# Substitutions in an antibody Fv against a Bacillales helix-turn-helix domain-containing protein

Target (residues unprefixed): MNPLFHVFTSREAAKKWGLSPNTVTQWCNRGKFQEDEARKSEKVWLVTRAGMIRLTRRDEGTKKEEK

Starting Fv (heavy chain H: and light chain L:, each numbered sequentially): VH: EVQLLESGPELVRLGASVKVSCKASGYTFTNLAMYWVKQSHGKSLEWIGYILRKYSYTSYNQKFKGKATLTVDKSSSTAFMHLNSLTSEDSAVYYCARSRLGSYDNQPMAYWGQGTSVTVSS VL: DIVMTQAAPSVPVTPGESVSISCRSSKSVLDDDGNNKLYWFLQRPGQSPQLLIYRASNRASGVPDRFSGSGSGTAFTLRISKVEAEDVGVYYCMQDLEEPFTFGGGTKLDVK

Predicted structure:
């Protein structure tokens, strides 16, 4: 597996998981990610798919169920 | 409609293993977590763990590490729970349950299977 | 582990009356986003559990409005107004703030 497709910027992760634009950045700033799940790279937070799955109990692109 | 169909009752001997299945039908097999829950006779519910279909991500209640193993078969939309080295304390009803992602928020364990009774005999 | 306590193992009720069921957690289940990670389930006799209330006060789809949840932090209440015969069963609270996710011991609603 290519590791580049399992790491996201915090803003990219928010979009892919269907969250408000700042949600994942706020999780990063509040320390909700474990040491191996997030890292600040200069001005941008990077998060892993594993960290996103742990915090949301879903993967990216999960569709909302209406009714 | 969301339906989770579990495998039928199991009567097994001490020290044996059992594999419980949970088949999702229709639109129910998604990128949401599938939970497994134990209910011993006349007792409360215990969370065993959950598995995410894609990437086979698992998380376990520490109490069940070494006892339970969660897997999925994507092609048949079926989740499995394997229990090893059975003792009388493993006799229980085992449920699978799936989250629902609604318009605004996650609803964990929103859909439940009918339960699988496992009886361990000496 | 967060211990969930339902002090009353059973509560008798007459149809048409209202009842409240209590749940306490050993630690606050309020997360950093202001959500109480507290849930209520009903298990009717011979049936699987059914989600009633998520995040302390939100009714799950298809749940009648006579069911309502309240509370925050460590103390929570499920209220059932105008109890019906079909409400018989065991009510469980659960938290998913921290793993392991844990359930209360259950409160049996005995509808006469």
């Amino acid at each position: 597996m290519n590791p580049l497709f399992h790491v996201f910027t915090s803003r990219e992760a928010a979009k892919k998981w269907g969250l408000s634009p700042n949600t994942v950045t706020q999780w990063c700033n509040r320390g909700k990610f474990q040491e191996d799940e997030a890292r600040k790279s200069e001005k941008v937070w990077l998060v892993t798919r594993a960290g996103m799955i742990r915090l949301t109990r879903r993967d990216e692109g999960t569709k909302k169920e209406e009714k | 409609e969301v339906q989770l169909l579990e495998s039928g009752p199991e009567l097994v001997r001490l020290g044996a293993s059992v594999k419980v299945s949970c088949k999702a039908s229709g639109y129910t097999f998604t990128n949401l977590a599938m939970y497994w829950v134990k209910q011993s006779h006349g007792k409360s519910l215990e969370w065993i763990g959950y598995i995410l279909r894609k990437y086979s991500y698992t998380s376990y209640n520490q109490k069940f590490k070494g006892k339970a193993t969660l897997t999925v078969d994507k092609s048949s939309s079926t989740a499995f729970m394997h229990l090893n080295s059975l003792t009388s304390e493993d006799s229980a009803v085992y449920y699978c349950a799936r989250s629902r992602l609604g318009s605004y928020d996650n609803q964990p364990m929103a859909y439940w299977g009918q339960g699988t009774s496992v009886t361990v005999s000496s | 582990d967060i211990v969930m306590t339902q002090a009353a193992p059973s509560v008798p009720v007459t149809p048409g009356e209202s009842v409240s069921i209590s749940c306490r957690s050993s630690k606050s289940v309020l997360d950093d986003d202001g959500n109480n990670k507290l849930y209520w389930f009903l298990q009717r006799p011979g049936q699987s559990p059914q989600l009633l209330i998520y995040r302390a006060s939100n009714r799950a789809s298809g749940v009648p409005d006579r069911f309502s949840g309240s509370g925050s932090g460590t103390a929570f209440t499920l209220r059932i107004s105008k109890v019906e015969a079909e409400d018989v069963g065991v009510y469980y609270c659960m938290q998913d703030l921290e793993e392991p996710f844990t359930f209360g011991g259950g409160t049996k609603l005995d509808v006469k």

All structures and binding effects were predicted by computation, and none was measured.

## H:Y50S + H:L52G

After H:Y50S + H:L52G, the Fv was predicted to hold the target far more loosely than the starting design, which remained the working design. In CDR-H2, H:Y50 had rested against R57, and H:L52 against I53, R58 and D59. The mutant could not be placed reliably, but shrinking both side chains probably removed useful packing surface.

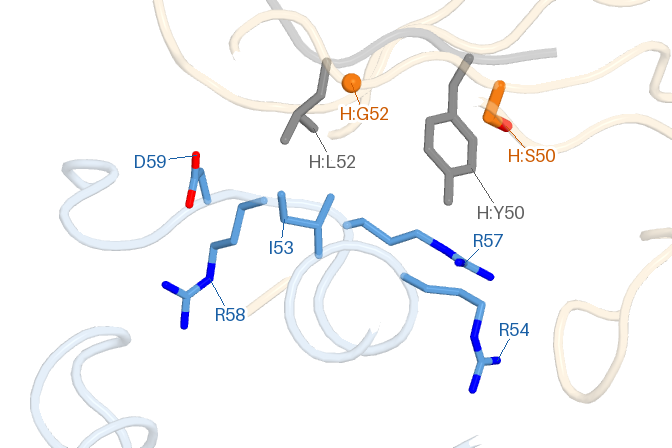
H:Y50S + H:L52G near I53, R57, R58 and D59, with old side chains gray, new ones orange and target residues blue. Each close-up shows one of several predicted models, with close polar atoms joined by dashes; the discussion ignores those that don't recur across predictions.

## H:L52Y + H:S103K

H:L52Y + H:S103K weakened predicted binding and was discarded. The backbone of H:S103, in CDR-H3, had hydrogen-bonded to K64. With no dependable model of the new complex, either substitution could have been responsible: tyrosine may have crowded the leucine's site, or lysine may have been repelled by K64.

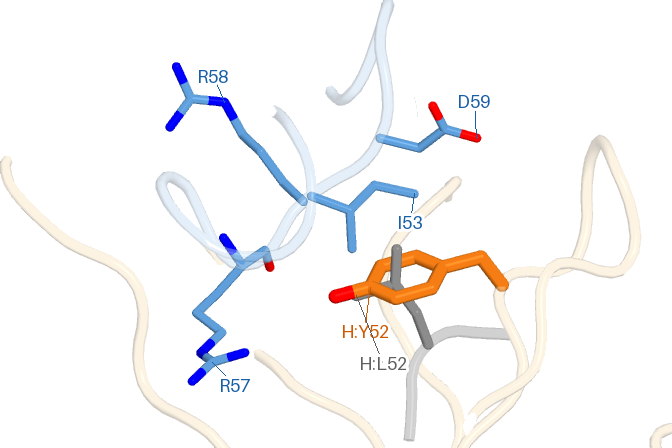
H:L52Y beside target I53, R57, R58 and D59.

## L:F101W

Predicted affinity for the L:F101W mutant went down, so the phenylalanine stayed. This CDR-L3 ring had lain against R57. The mutant's binding geometry was uncertain, though tryptophan's larger double ring may have been too bulky for the space.

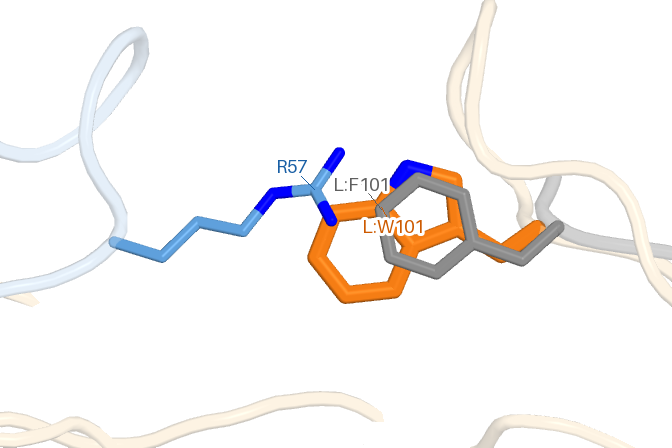
L:F101W beside target R57.

## H:F29S

With H:F29S, computed affinity showed no real departure from the working design, and the substitution was not kept. H:F29, in CDR-H1, had no consistent target contact, and serine only grazed T62. Nearby, H:Y27 gained contact with E65 and H:N31 hydrogen-bonded to the E60 backbone, without evident benefit.

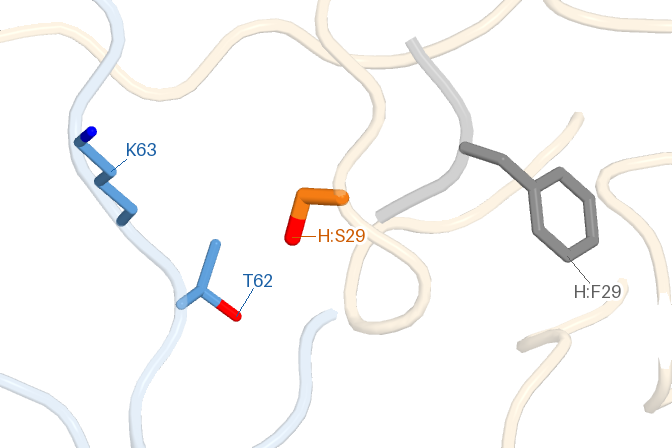
H:F29S near target T62 and K63, with the old binder laid onto the new pose.

## H:N31I + H:Y57F

H:N31I + H:Y57F reduced predicted affinity for the target and was dropped. H:N31 in CDR-H1 had lain against D59, their backbones hydrogen-bonded, while H:Y57 in CDR-H2 had covered A50 and I53. Both substitutions removed polar groups, but no trustworthy pose emerged to suggest which mattered.

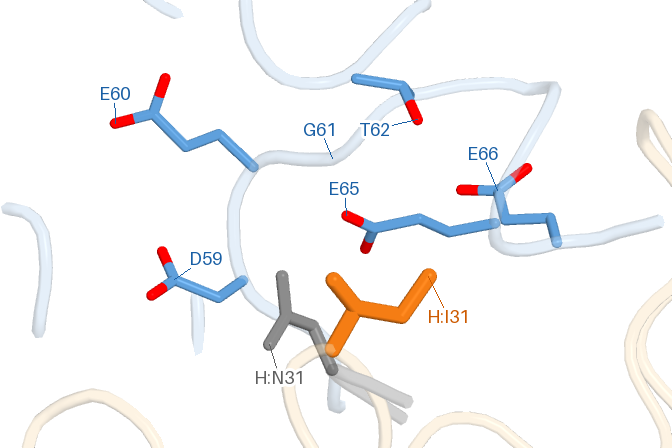
H:N31I near target D59, E60, T62 and E65.

## H:L32P + H:S103A

The H:L32P + H:S103A mutant looked like a worse binder than the working design in the predictions and was set aside. H:L32 had nestled against R58 and T62, between CDR-H1 residues that bonded to the target's backbone. Proline may have distorted that stretch, although the pose was unresolved and the accompanying change at H:S103, the partner of K64, may have contributed.

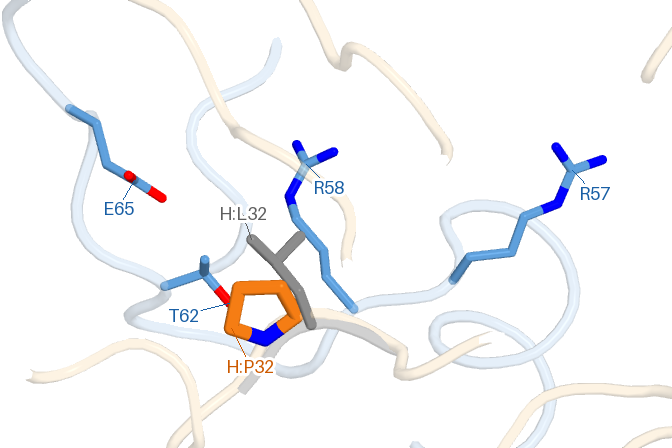
H:L32P near target R57, R58, T62 and E65.

## H:L52N + H:P108A

After H:L52N + H:P108A, the modelled grip on the target was looser, and the working design stood. No reliable complex was obtained. Polar asparagine may have been a poor replacement for leucine against I53. H:P108 had only brushed R57, but losing a proline could also have made CDR-H3 more flexible.

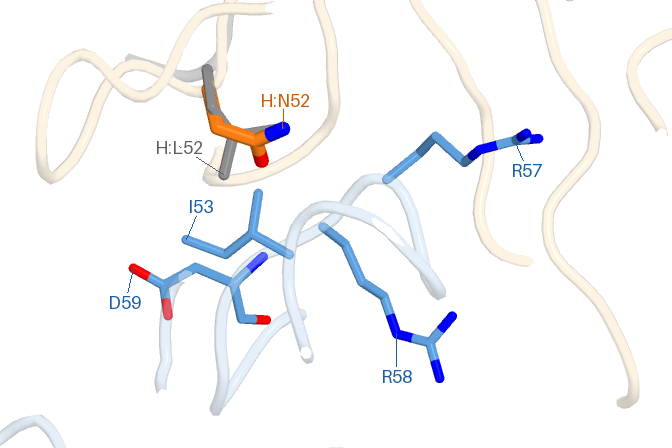
H:L52N beside target I53, R57, R58 and D59.

## L:F101Y

L:F101Y left predicted binding essentially unchanged and was not adopted. Tyrosine lay against R57 just as phenylalanine had. Together with the tryptophan result, this suggested that the site accepted a single aromatic ring and had little use for an added hydroxyl.

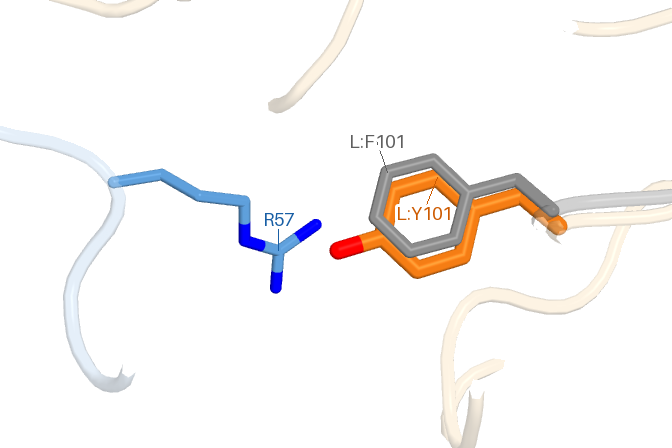
L:F101Y beside target R57.

## H:A33R

Predicted affinity for the H:A33R mutant fell sharply, so alanine was retained. H:A33, in CDR-H1, had sat against R57, close enough for a hydrogen bond between their backbones. The mutant could not be positioned with confidence, but a long, positive side chain probably lacked room and faced repulsion from the target's arginines.

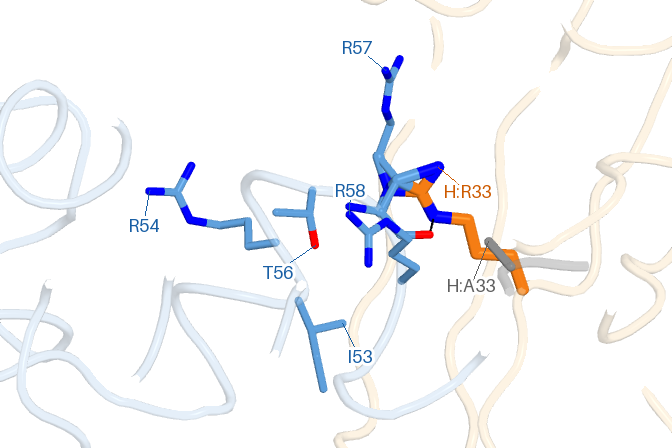
H:A33R near target I53, R54, T56, R57 and R58.

## H:L52V + H:R100N

For H:L52V + H:R100N, computed affinity showed an improvement, and this mutant became the working design. Valine kept leucine's contacts with I53, R58 and D59, suggesting that a compact hydrophobic side chain was enough. In CDR-H3, H:R100 had pressed against E65 and hydrogen-bonded to its backbone, whereas asparagine hardly reached it. These contacts did not explain the gain, and neither substitution could be credited alone.

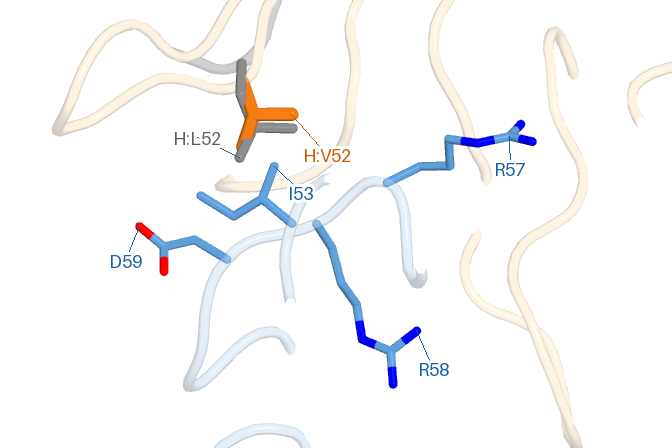
H:L52V beside target I53, R57, R58 and D59.

## H:G102R + L:D32S

H:G102R + L:D32S improved predicted affinity further, and both were carried forward. In CDR-H3, glycine had only skimmed K64, while arginine reached K67, lying against it and hydrogen-bonding to its backbone. In CDR-L1, serine remained as marginal to R30 and K32 as aspartate had been, but L:D31 gained a salt bridge to K32 and L:D33 settled against that lysine.

The hydrogen bonds from H:S103 to K64 and from H:N106 to the T56 backbone were lost. The new contacts apparently outweighed them, though either loop could have supplied the benefit.

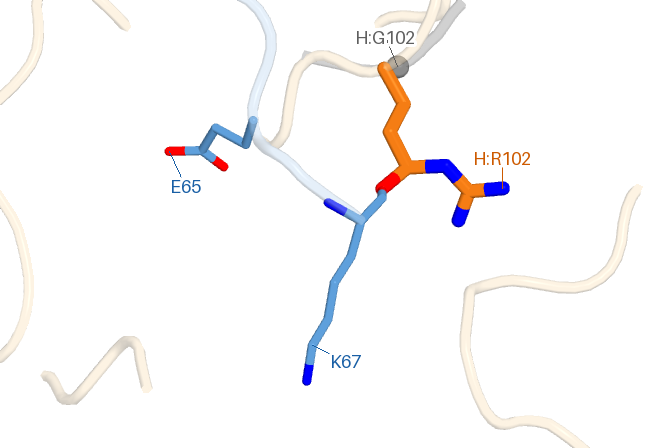
H:G102R near target E65 and K67.

## H:R98Y + L:D33I

The H:R98Y + L:D33I mutant was predicted to be a far worse binder than the working design and was discarded. H:R98 in CDR-H3 had formed a salt bridge with E65, and L:D33 had done so with R30 and K32. Tyrosine made no lasting contact, isoleucine only grazed W27 and R30, and H:L101 lost touch with K64. H:Y27 reached E66 and H:N106 regained its bond to T56, but these evidently could not make up for the lost charge pairs.

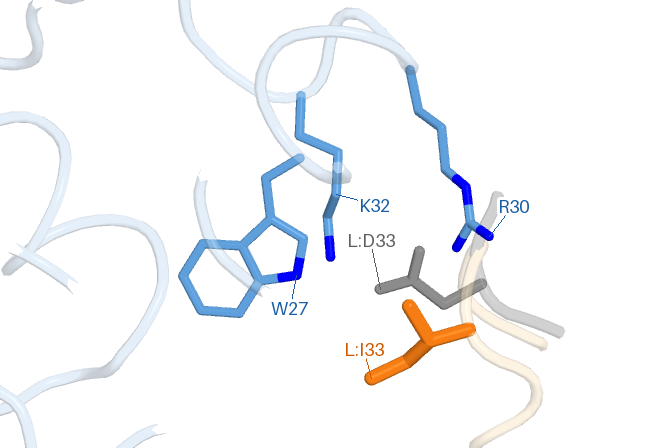
L:D33I near target W27, R30 and K32.

## H:N31F

After H:N31F, the Fv was expected to hold the target far more loosely, so asparagine stayed. Phenylalanine preserved the backbone bond to D59 and spread across D59, E60, G61 and E65, while H:R53 gained a salt bridge to D59. However, the hydrogen bond that H:N31 made to the E60 backbone in the working design disappeared. H:L101 also lost its K64 contact and its backbone pairing with E65, and H:Y55 left R49.

A hydrophobic group probably suited this acidic loop poorly and disturbed neighboring contacts, which would also fit the earlier mutant containing H:N31I.

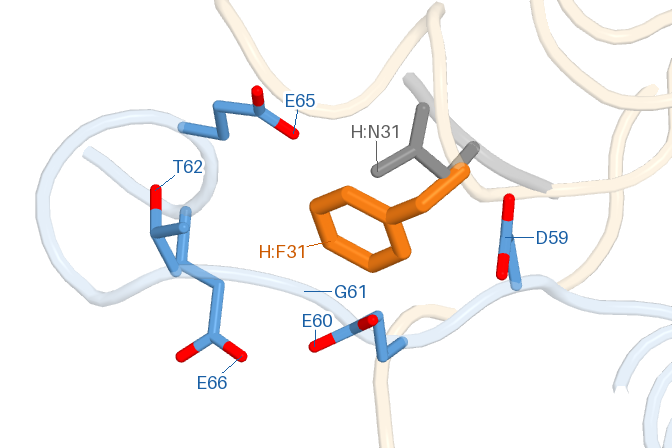
H:N31F near target D59, E60, G61 and E65.

## H:N100S

H:N100S strengthened predicted binding and joined the working design. Where asparagine had scarcely met E65, serine hydrogen-bonded to it. Its short side chain probably placed the hydroxyl well for this partner, and because it was the only change, the gain could be assigned to this substitution.

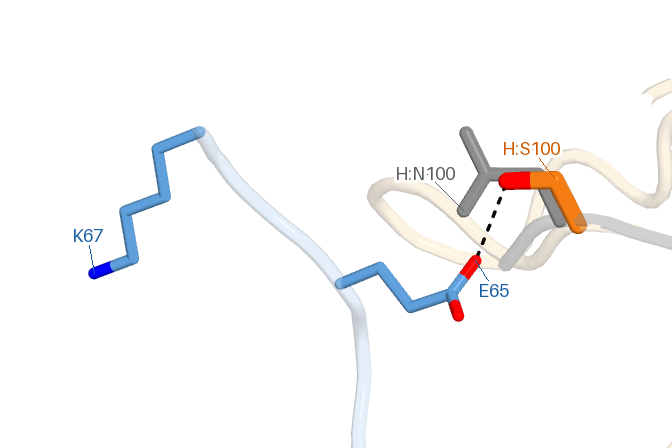
H:N100S near target E65 and K67.

## H:Y35F + H:L101R

Predicted affinity for the H:Y35F + H:L101R mutant dropped steeply, and neither substitution was kept. In CDR-H1, phenylalanine still touched R57 but lacked the hydroxyl for tyrosine's hydrogen bond. H:L101 had fitted against R58, T62 and K64. Arginine kept the R58 and K64 contacts and the backbone pairing with E65, and added hydrogen bonds to the W17, G18 and T62 backbones, but it brought positive charge close to R58.

H:V52 also lost contact with R58, and L:D96 its backbone bond to R57. Repulsion and weaker anchoring of R57 may both have contributed.

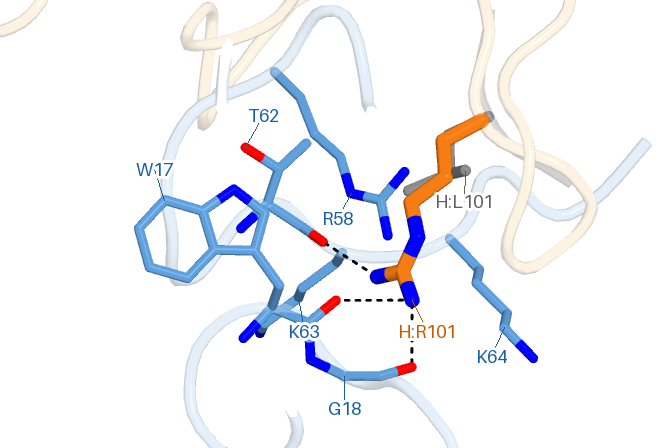
H:L101R near target W17, G18, R58, T62 and K64.

## The final design

The best design carried H:L52V, H:R100S, H:G102R and L:D32S. It was predicted to bind far better than the starting Fv, with a confidently modelled interface.

Final sequence: VH: EVQLLESGPELVRLGASVKVSCKASGYTFTNLAMYWVKQSHGKSLEWIGYIVRKYSYTSYNQKFKGKATLTVDKSSSTAFMHLNSLTSEDSAVYYCARSSLRSYDNQPMAYWGQGTSVTVSS VL: DIVMTQAAPSVPVTPGESVSISCRSSKSVLDSDGNNKLYWFLQRPGQSPQLLIYRASNRASGVPDRFSGSGSGTAFTLRISKVEAEDVGVYYCMQDLEEPFTFGGGTKLDVK

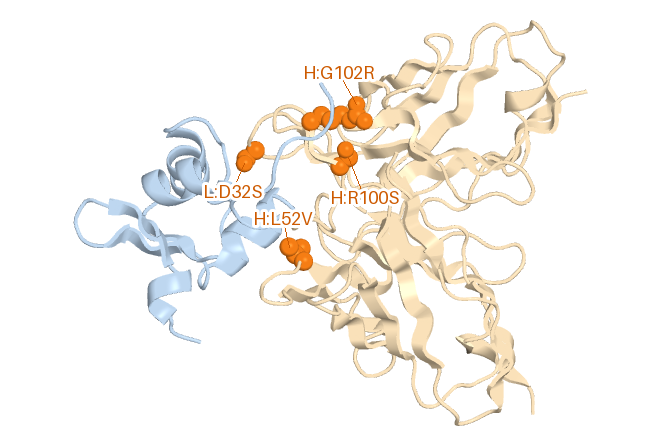
The final complex, with the target pale blue, the binder pale orange and side chains that differ from the start as orange spheres.

## What this target wants from a binder

The predictions favored a close-fitting site around R57: a small H:A33, the hydroxyl of H:Y35, the ring of H:Y50, an acidic L:D96, and phenylalanine or tyrosine at L:101. Beside it, they favored moderate hydrophobic side chains, with H:V52 against I53 and R58, and H:L32 and H:L101 against R58 and T62.

The target's acidic stretch was best met by polar groups: H:N31 at D59, and H:R98 and H:S100 at E65. Its basic R30 and K32 paired with L:D33, with L:D31 also engaging K32. H:G102R and L:D32S helped as a pair, although the arginine's K67 contact was not evident in the final model.

The predictions disfavored arginine at H:33, tryptophan at L:101 and hydrophobic residues at H:31. From paired substitutions, they also cautioned against removing salt bridges, placing proline at H:32 or adding positive charge beside R58. Extra contacts did not ensure better predicted binding when established ones were lost.